# Nanobody design against an LprI-domain protein

The target is a lysozyme inhibitor LprI N-terminal domain-containing protein from Mesorhizobium.

Target sequence: MIRFWTKVMAAAFVALLPTQKAISGGSDDVRANCADDWPNNYQMQEFCIQQQQGAAATVSRYISQPLAGAEKDVMLQCANDWQLQRGYNWQMVLFCFEQQNAARKRLGK

Starting nanobody, numbered sequentially along the chain: QVQLAETGGGLVQPGGARTLSCAASESLASIISMGWYRQAPGKPRELVAEITSNGGTIYGDSLKGRFTISRDNAANTVNLQMNNLAPEDTALYYCNAFGFSSPRLREYWGQGTQVTVSS

Predicted complex (target, then binder):
């Protein structure tokens, strides 16, 4: 059995990227909310955090592109509908946006 | 809460140029996108230009490449350079910002600044 390991010295791709402040500011809220939802269940806290952070990253990609006015309105409505006392339910914000935006397009709006 | 202040409006001769400026009360780094919309009397508001924190831009279809949006992070402003102005560019121009503030996703509007292109 022969295994070839290419040790890539990580070419530091330190491109100075603009910070996506909108989502990074919500990371502490996700952790706190997942801890509150799953007290003493650390596996469920971990899963909750991963799912919410994944959804938040996807929302961040959408809003980091120029959005048409109607898409911006859908995002604002979905965020308002799924806001929590702290931060957002990011899975529901994402699901809401994708479903509402697709339906809007099918209706020609 | 983000507050937006427009400057640079006024009367312009056809073929002339003008720069609009929008100052934000919060750092541009904390705002996802800023842009300009315009509204002529009796017409719907339309997009003129938008610039994101990543530098991505989009322009309204009717501008024919005459307008350029840019951001100046040091001055905390977003600027709209308008060239070869025509009477159809006469409108109230609004600055717009989109982003998280107080930690909610929100949209903000300036009061508007009038640009009038005399015939």
């Amino acid at each position: 059995m022969i295994r070839f390991w290419t040790k890539v010295m990580a070419a530091a791709f330190v491109a100075l990227l603009p910070t996506q402040k909108a989502i990074s500011g919500g990371s502490d809220d996700v952790r706190a909310n997942c801890a509150d939802d799953w007290p003493n269940n650390y596996q469920m806290q971990e899963f909750c955090i991963q799912q919410q952070q994944g959804a938040a990253a996807t929302v961040s990609r959408y809003i980091s592109q120029p959005l048409a006015g109607a898409e911006k309105d859908v995002m604002l409505q979905c965020a308002n509908d799924w806001q929590l006392q702290r931060g957002y339910n990011w899975q529901m914000v994402l699901f809401c946006f994708e479903q509402q935006n697709a339906a809007r397009k099918r209706l020609g709006k | 809460q983000v507050q937006l202040a427009e400057t640079g409006g006024g009367l312009v001769q056809p073929g002339g140029a003008r720069t609009l400026s929008c100052a934000a009360s919060e750092s541009l780094a904390s705002i996802i996108s800023m842009g300009w919309y315009r509204q002529a009397p009796g017409k719907p508001r339309e997009l003129v230009a938008e610039i994101t924190s990543n530098g991505g831009t989009i322009y309204g279809d009717s501008l024919k490449g005459r307008f350029t949006i840019s951001r100046d992070n040091a001055a905390n402003t977003v600027n709209l350079q308008m060239n070869n102005l025509a009477p159809e560019d006469t409108a109230l121009y609004y600055c717009n910002a989109f982003g998280f503030s107080s930690p909610r996703l929100r949209e903000y509007w300036g009061q508007g600044t009038q640009v009038t292109v005399s015939s």

All structures and binding effects described here were computed, and none was measured.

## The hydrophobic contacts and the K72 region

The first mutant combined T52M in the nanobody's CDR2 with F100H and R104Y in CDR3. T52 had rested against target S64, Q65 and P66, and F100 against target I23 and W90. R104 had hydrogen-bonded to target Q83 and the backbone of L84 and G87. The predicted effect was strongly negative, and no reliable pose emerged. Histidine is more polar than phenylalanine, and tyrosine cannot reproduce arginine's spread of hydrogen bond donors, but any of the three replacements could have been responsible.

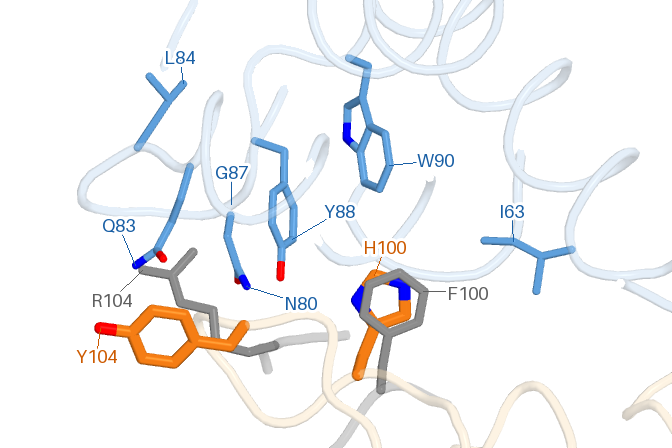
R104Y and F100H near target I63, Q83, L84, G87 and W90, with old side chains in gray, new ones in orange and target residues in blue. Each close-up shows one of several predicted models, with close polar atoms joined by dashes; the text follows the consensus of the predictions, so the two can differ.

Next came S30T and I32V in CDR1, with F98W in CDR3. S30 had no consistent partner, I32 touched target I63, and F98 lay against target I63, K72 and L76. The modelled interaction got weaker, and the binder's placement became uncertain. Valine may have fallen short of I63, or tryptophan may have been too large for the space around F98.

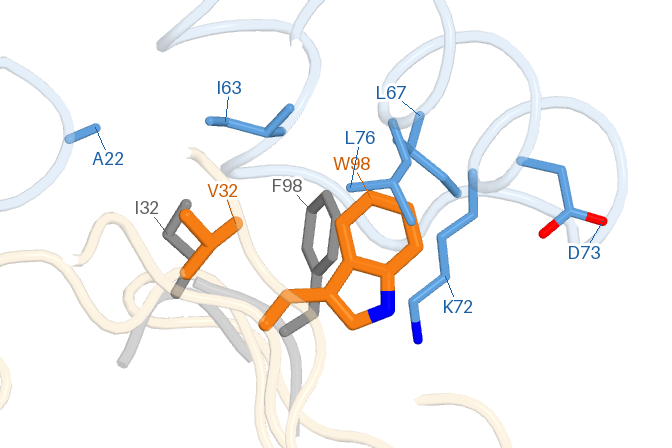
F98W and I32V beside target I63, L67, K72 and L76.

N96H and F98Y altered two CDR3 residues that met target K72, N96 through a hydrogen bond and F98 through packing. The calculation heavily disfavored the pair and gave no trustworthy complex. A histidine ring might misplace the hydrogen bond acceptor, while tyrosine would bring a hydroxyl into mostly nonpolar surroundings.

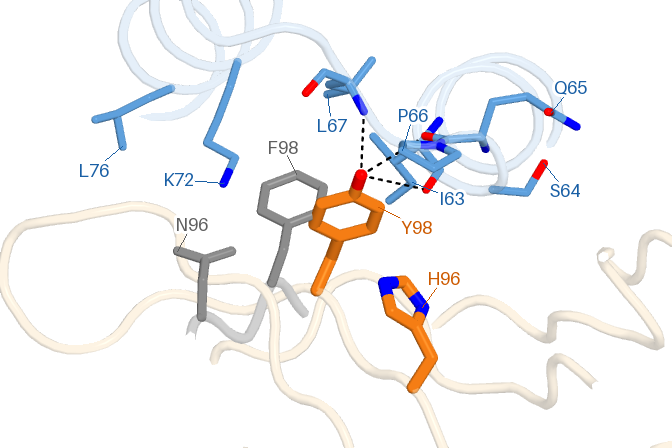
F98Y and N96H with target I63, L67, K72 and L76.

## The edges of CDR1 and CDR3

A29S changed a CDR1 residue with no regular target contact, and P103G a CDR3 residue that only grazed target Y88. The modelled interaction got much stronger, and this mutant became the parent sequence. S29 brushed target P18, and G103 stayed marginally in touch with Y88. Binder F100 gained packing on target I63, while R104 let go of target Q83. Glycine may have let CDR3 settle into a shape that proline prevented, although neither replacement was tested alone.

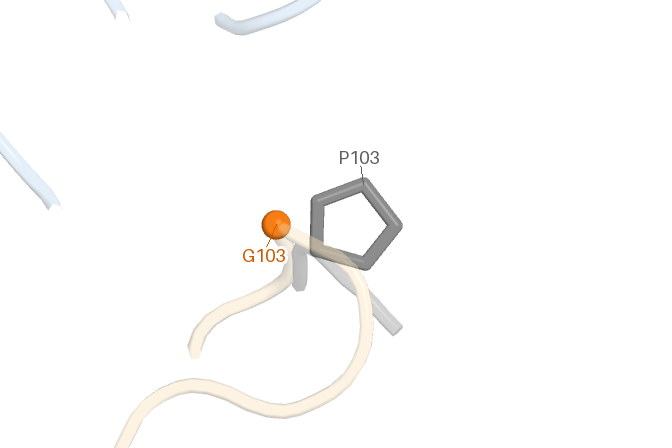
P103G, with no target residue near enough to be drawn.

## Around target P66, L76 and Y88

The following mutant carried M34V, G56I and E107S. M34 in CDR1 had no stable contact, and G56 in CDR2 skimmed target P66. E107 in CDR3 formed a salt bridge with target K72 and touched L76, but also sat near the like charge of target D73. The set was expected to hurt binding. I56 packed against P66, and S107 kept L76 without the salt bridge. The pose also moved, bringing binder S30 onto target P18 and taking F100 off target W90. The lost contacts may have outweighed the new ones.

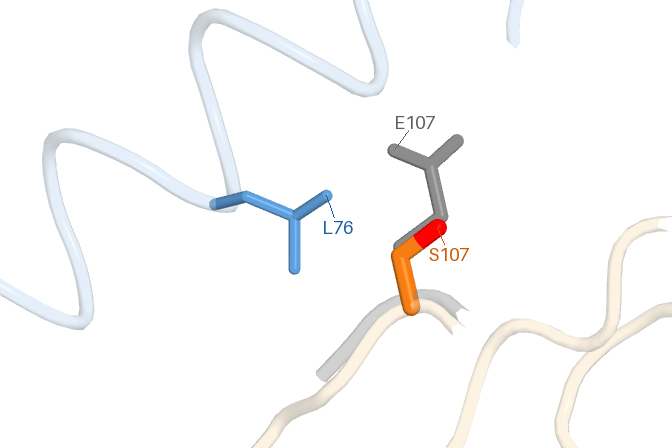
E107S beside target L76, with the old binder laid onto the new pose.

G56I and E107S were then combined with I58K and R106K. I58 in CDR2 had leaned on target P66, and R106 in CDR3 had made glancing contact with target L76. Predicted binding was about unchanged, so the parent sequence stayed. I56 and K58 both packed on P66, K106 and S107 only brushed L76, and framework Y37 lost a hydrogen bond to target K72. Lysine's hydrocarbon stem could evidently stand in for isoleucine against the proline.

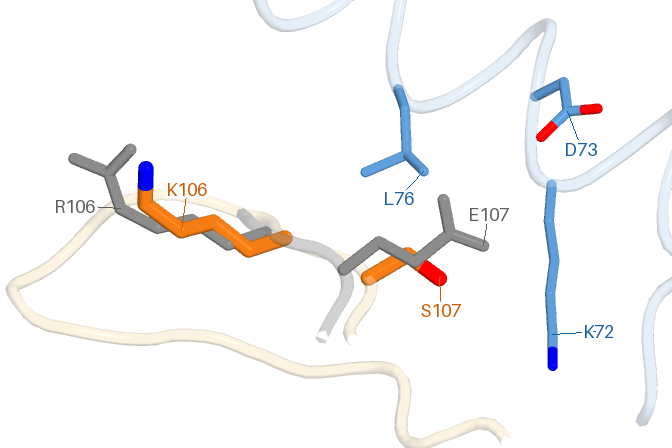
E107S and R106K near target K72, D73 and L76.

Another mutant had just G56I and E107S, replacing the glycine near target P66 and the glutamate paired with target K72. The predicted effect was negative. I56 again reached P66 and S107 retained L76, with no contact changes elsewhere. Losing the salt bridge was a plausible cost, though the isoleucine could also have contributed. Since the pair was disfavored by itself, M34V was not needed to explain the earlier decline.

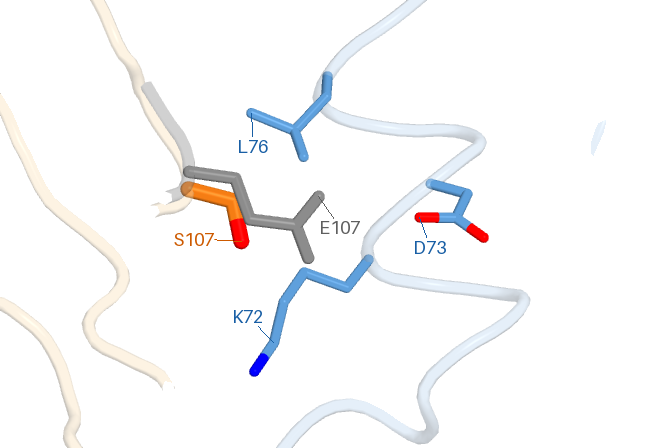
E107S facing target K72, D73 and L76.

G56I, I58K and E107S, at the same contacts with target P66, K72 and L76, next appeared with S102G, at a CDR3 position lacking a steady partner. The calculation rated this mutant about level with the parent sequence. G102 found no partner either. Binder R104 recovered its hydrogen bond and packing with target Q83 while F100 lost target W90, changes that may have offset each other.

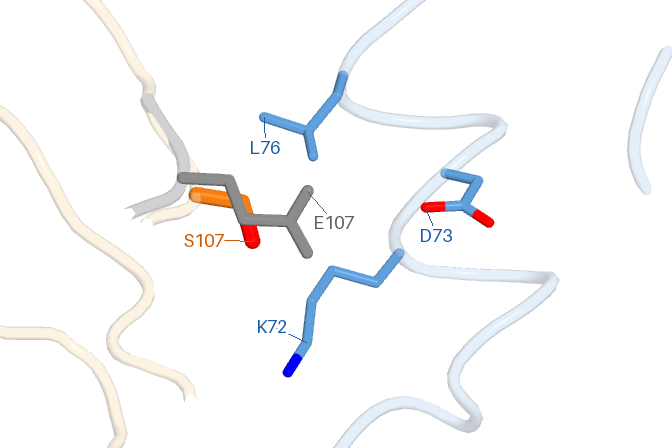
E107S and the neighboring target residues K72, D73 and L76.

G103I and R104I placed two branched, nonpolar side chains in CDR3. G103 had been at the fringe of target Y88, and R104 had hydrogen-bonded to the backbone of target L84, Q85 and G87. This was expected to hurt badly, and the binder had no dependable placement. An isoleucine side chain cannot donate those bonds, and a branched residue at 103 may also have restricted the loop.

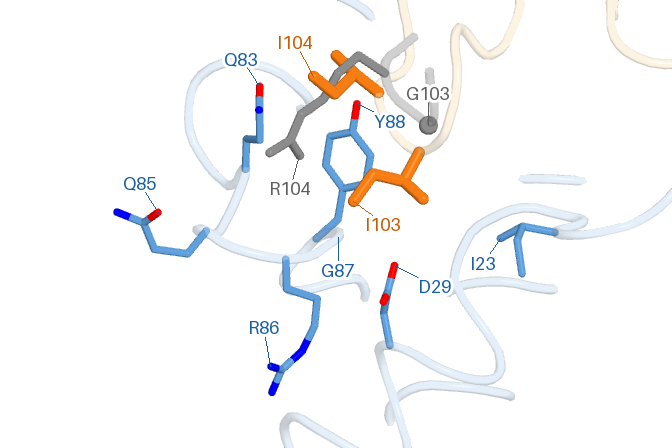
R104I and G103I near target Q83, Q85, G87 and Y88.

I58V shortened a side chain lying on target P66, while N96F replaced a hydrogen bond partner of target K72. The modelled interaction got far weaker. V58 still packed on P66, but F96 hardly reached K72, and binder Y37 lost its bond to that lysine too. R104 regained target Q83, which was not enough. Stripping polar partners from K72 was the likelier cause, consistent with the earlier mutant that put a ring at position 96.

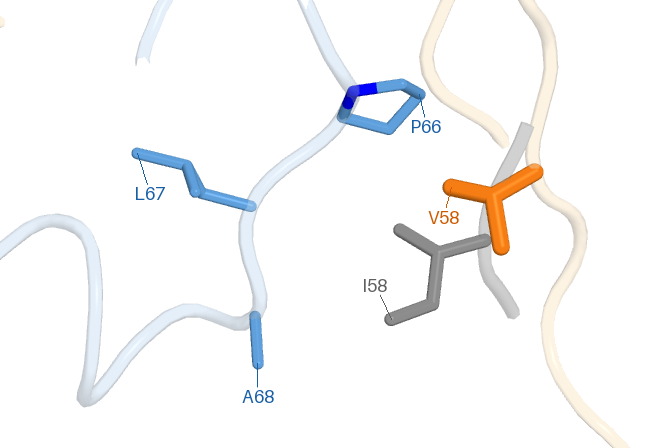
I58V next to target P66, L67 and A68.

G56I, I58K and E107S were also tried as a trio, changing two residues by target P66 and the glutamate bridging to target K72. The predicted effect was roughly neutral. I56 and K58 lay on P66, S107 on target L76, and R104 picked up packing with target Q83. Only I58K separated this mutant from the disfavored G56I and E107S pair, so the lysine appeared to help in that setting. The match with the two other neutral mutants suggested that R106K and S102G had mattered little.

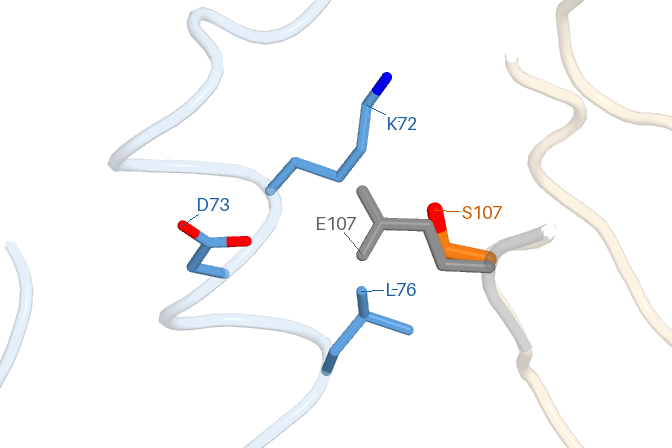
E107S shown with target K72, D73 and L76.

## The CDR3 aromatics and the CDR2 surface

S29N, F98Y, F100L and L105Y came together. S29 had grazed target P18, F98 had packed on target I63, K72 and L76, and F100 on target A22, I23, I63 and W90. L105 had touched target L76 and made a backbone hydrogen bond to target Y88. The mutant was strongly disfavored by the calculation, with no convincing pose. Reshaping three hydrophobic contacts at once probably spoiled the fit, but the blame could not be divided.

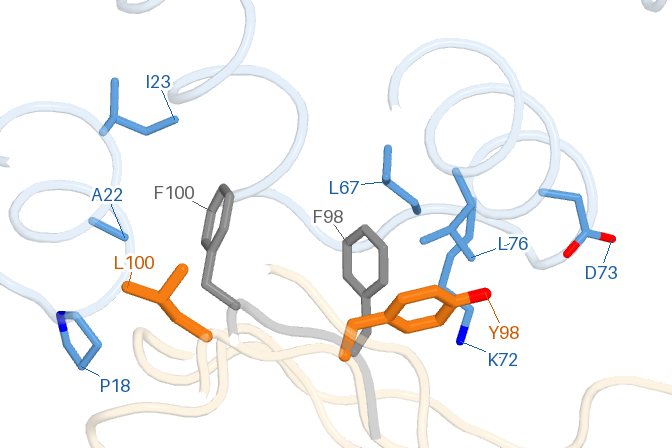
F100L and F98Y near target A22, I23, K72 and L76, with the mutant laid onto the earlier design's pose.

G56I and I58K, at the CDR2 positions facing target P66, were then joined by G99L and S101D, at CDR3 positions without lasting contacts. The combination was expected to help, and it became the new parent sequence. I56 packed on P66, and K58 spanned target P66 and A68, although binder E50 lost its salt bridge with target K72. L99 and D101 made no steady contacts. Broader coverage around P66 may have contributed, as might keeping E107 or an indirect effect on the shape of CDR3.

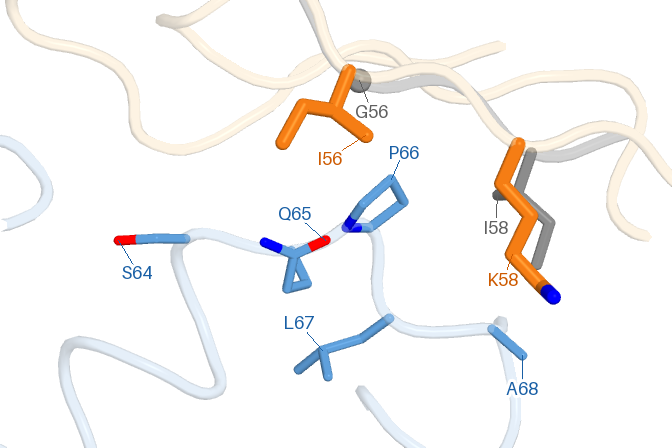
I58K and G56I alongside target Q65, P66, L67 and A68.

I32F, E50M, I56L and F100E spanned all three CDRs. I32 had contacted target I63, E50 now lightly touched target P66 and L67, and I56 sat on P66. F100 covered target A22, I23, I63 and W90. The predicted effect was large and negative, and the complex could not be modelled reliably. Putting a charged glutamate against that nonpolar patch was one likely problem, and crowding from F32 was another possibility.

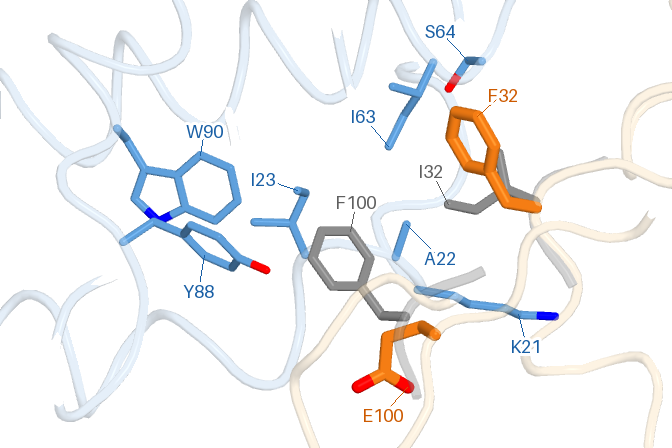
F100E and I32F near target A22, I23, I63 and W90, with the mutant laid onto the earlier design's pose.

The next mutant held T57R, K58R and F100I. In CDR2, T57 had just reached target P66 and K58 had rested on target P66 and A68, while F100 occupied the patch including target I63 and W90. The modelled interaction weakened sharply, leaving no credible pose. Isoleucine is hydrophobic but lacks phenylalanine's broad, flat face, which that patch may need. The adjacent arginines could also have been at fault.

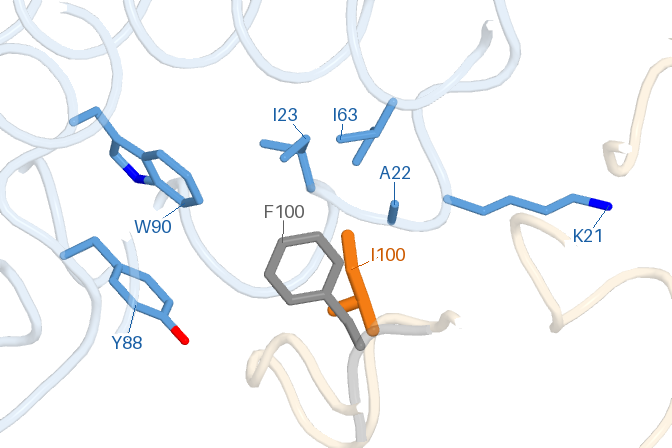
F100I by target A22, I23, I63 and W90, with the mutant laid onto the earlier design's pose.

T57F, K58W and G103Y introduced aromatic rings where T57 and K58 had met target P66, K58 had also met A68, and G103 had skimmed target Y88. The calculation strongly disfavored them, and the binding pose was left in doubt. The rings may have been too bulky for the CDR2 surface, or CDR3 may have needed its glycine.

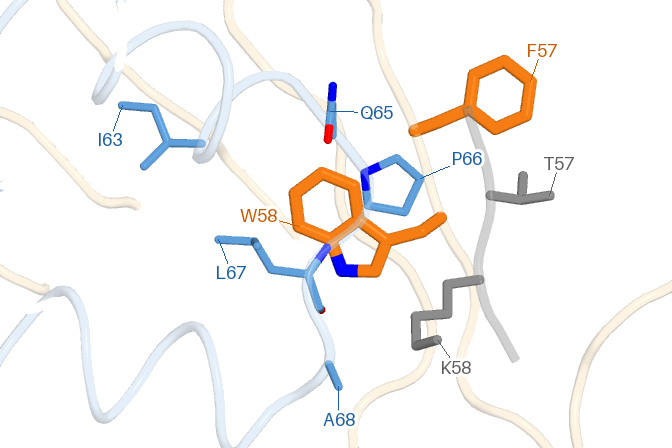
K58W and T57F near target Q65, P66, L67 and A68.

## Target A68 and the L76 helix

K58N, G103N and R106T replaced the lysine on target P66 and A68 and two CDR3 residues in faint contact with target Y88 and L76. They were expected to hurt considerably. N58 kept P66 but no longer reached A68, while N103 and T106 preserved the faint contacts. These small differences did not readily explain so large a drop. An effect on loop shape was possible, since every mutant that replaced G103 had fared poorly.

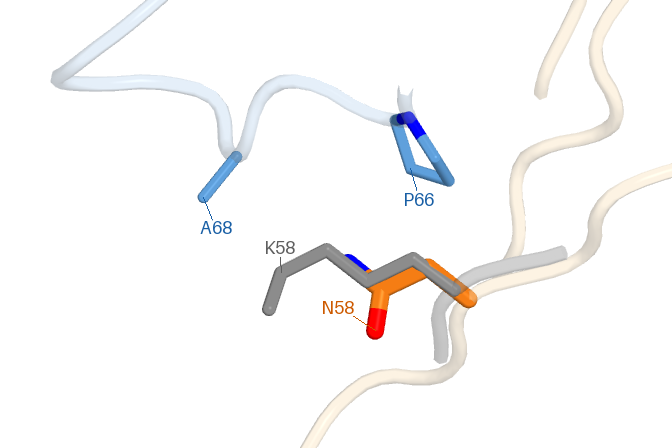
K58N beside target P66 and A68.

M34V and S53R, at CDR1 and CDR2 positions with no steady target contact, were combined with E107S, which replaced the glutamate lying among target K72, D73 and L76. The predicted effect was positive, and all three were carried forward. V34 and R53 made no regular contacts, and S107 kept L76. Framework Y37 gained a hydrogen bond to the backbone of target G69, while binder L47 and E50 gained packing on target A68. A subtle reseating may have helped. So might removing the charge near D73, but E107S had also appeared in neutral and disfavored mutants, so any benefit probably depended on its context.

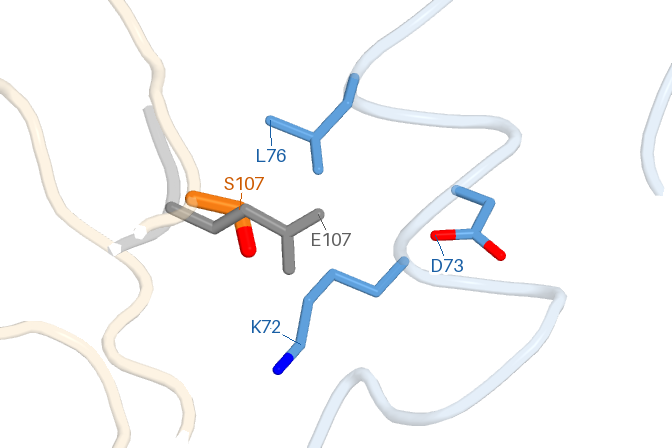
E107S with target K72, D73 and L76 nearby.

## What the target wants from a binder

That mutant was the best design overall, with a confidently modelled interface and far stronger predicted binding than the start. It carried A29S, M34V, S53R, G56I, I58K, G99L, S101D, P103G and E107S.

Final sequence: QVQLAETGGGLVQPGGARTLSCAASESLSSIISVGWYRQAPGKPRELVAEITRNGITKYGDSLKGRFTISRDNAANTVNLQMNNLAPEDTALYYCNAFLFDSGRLRSYWGQGTQVTVSS

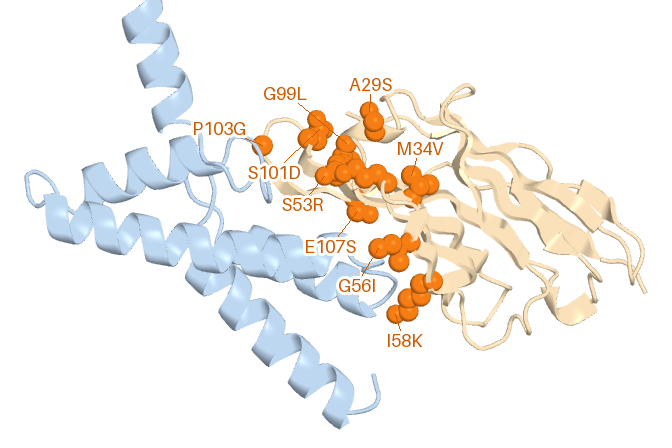
The whole final complex, with the target in pale blue, the binder in pale orange and side chains that differ from the start as orange spheres.

The predictions favor keeping a hydrophobic core: binder I32 on target I63, F98 against I63, L67, K72 and L76, F100 against I63 and W90, and L105 on L76 and A79. Every mutant that replaced either phenylalanine lost a reliable pose, although each had other replacements too.

They also favor polar partners for target K72, supplied in the final model by hydrogen bonds from binder Y37 and N96 and a restored salt bridge from E50. With those present, serine can serve at binder position 107. The target's L84 to G87 backbone is suited by the hydrogen bond donors of binder R104, with flexible G103 beside it. Around target P66 and A68, the favored arrangement is moderate nonpolar coverage from binder T52, I56, L47 and the stem of K58.

The calculations argue against rings at binder position 96, bulky aromatics at 57 and 58, charge at 100, and giving up G103 or R104. These lessons come from combined replacements, so they are firmer for the groups tested than for any single residue.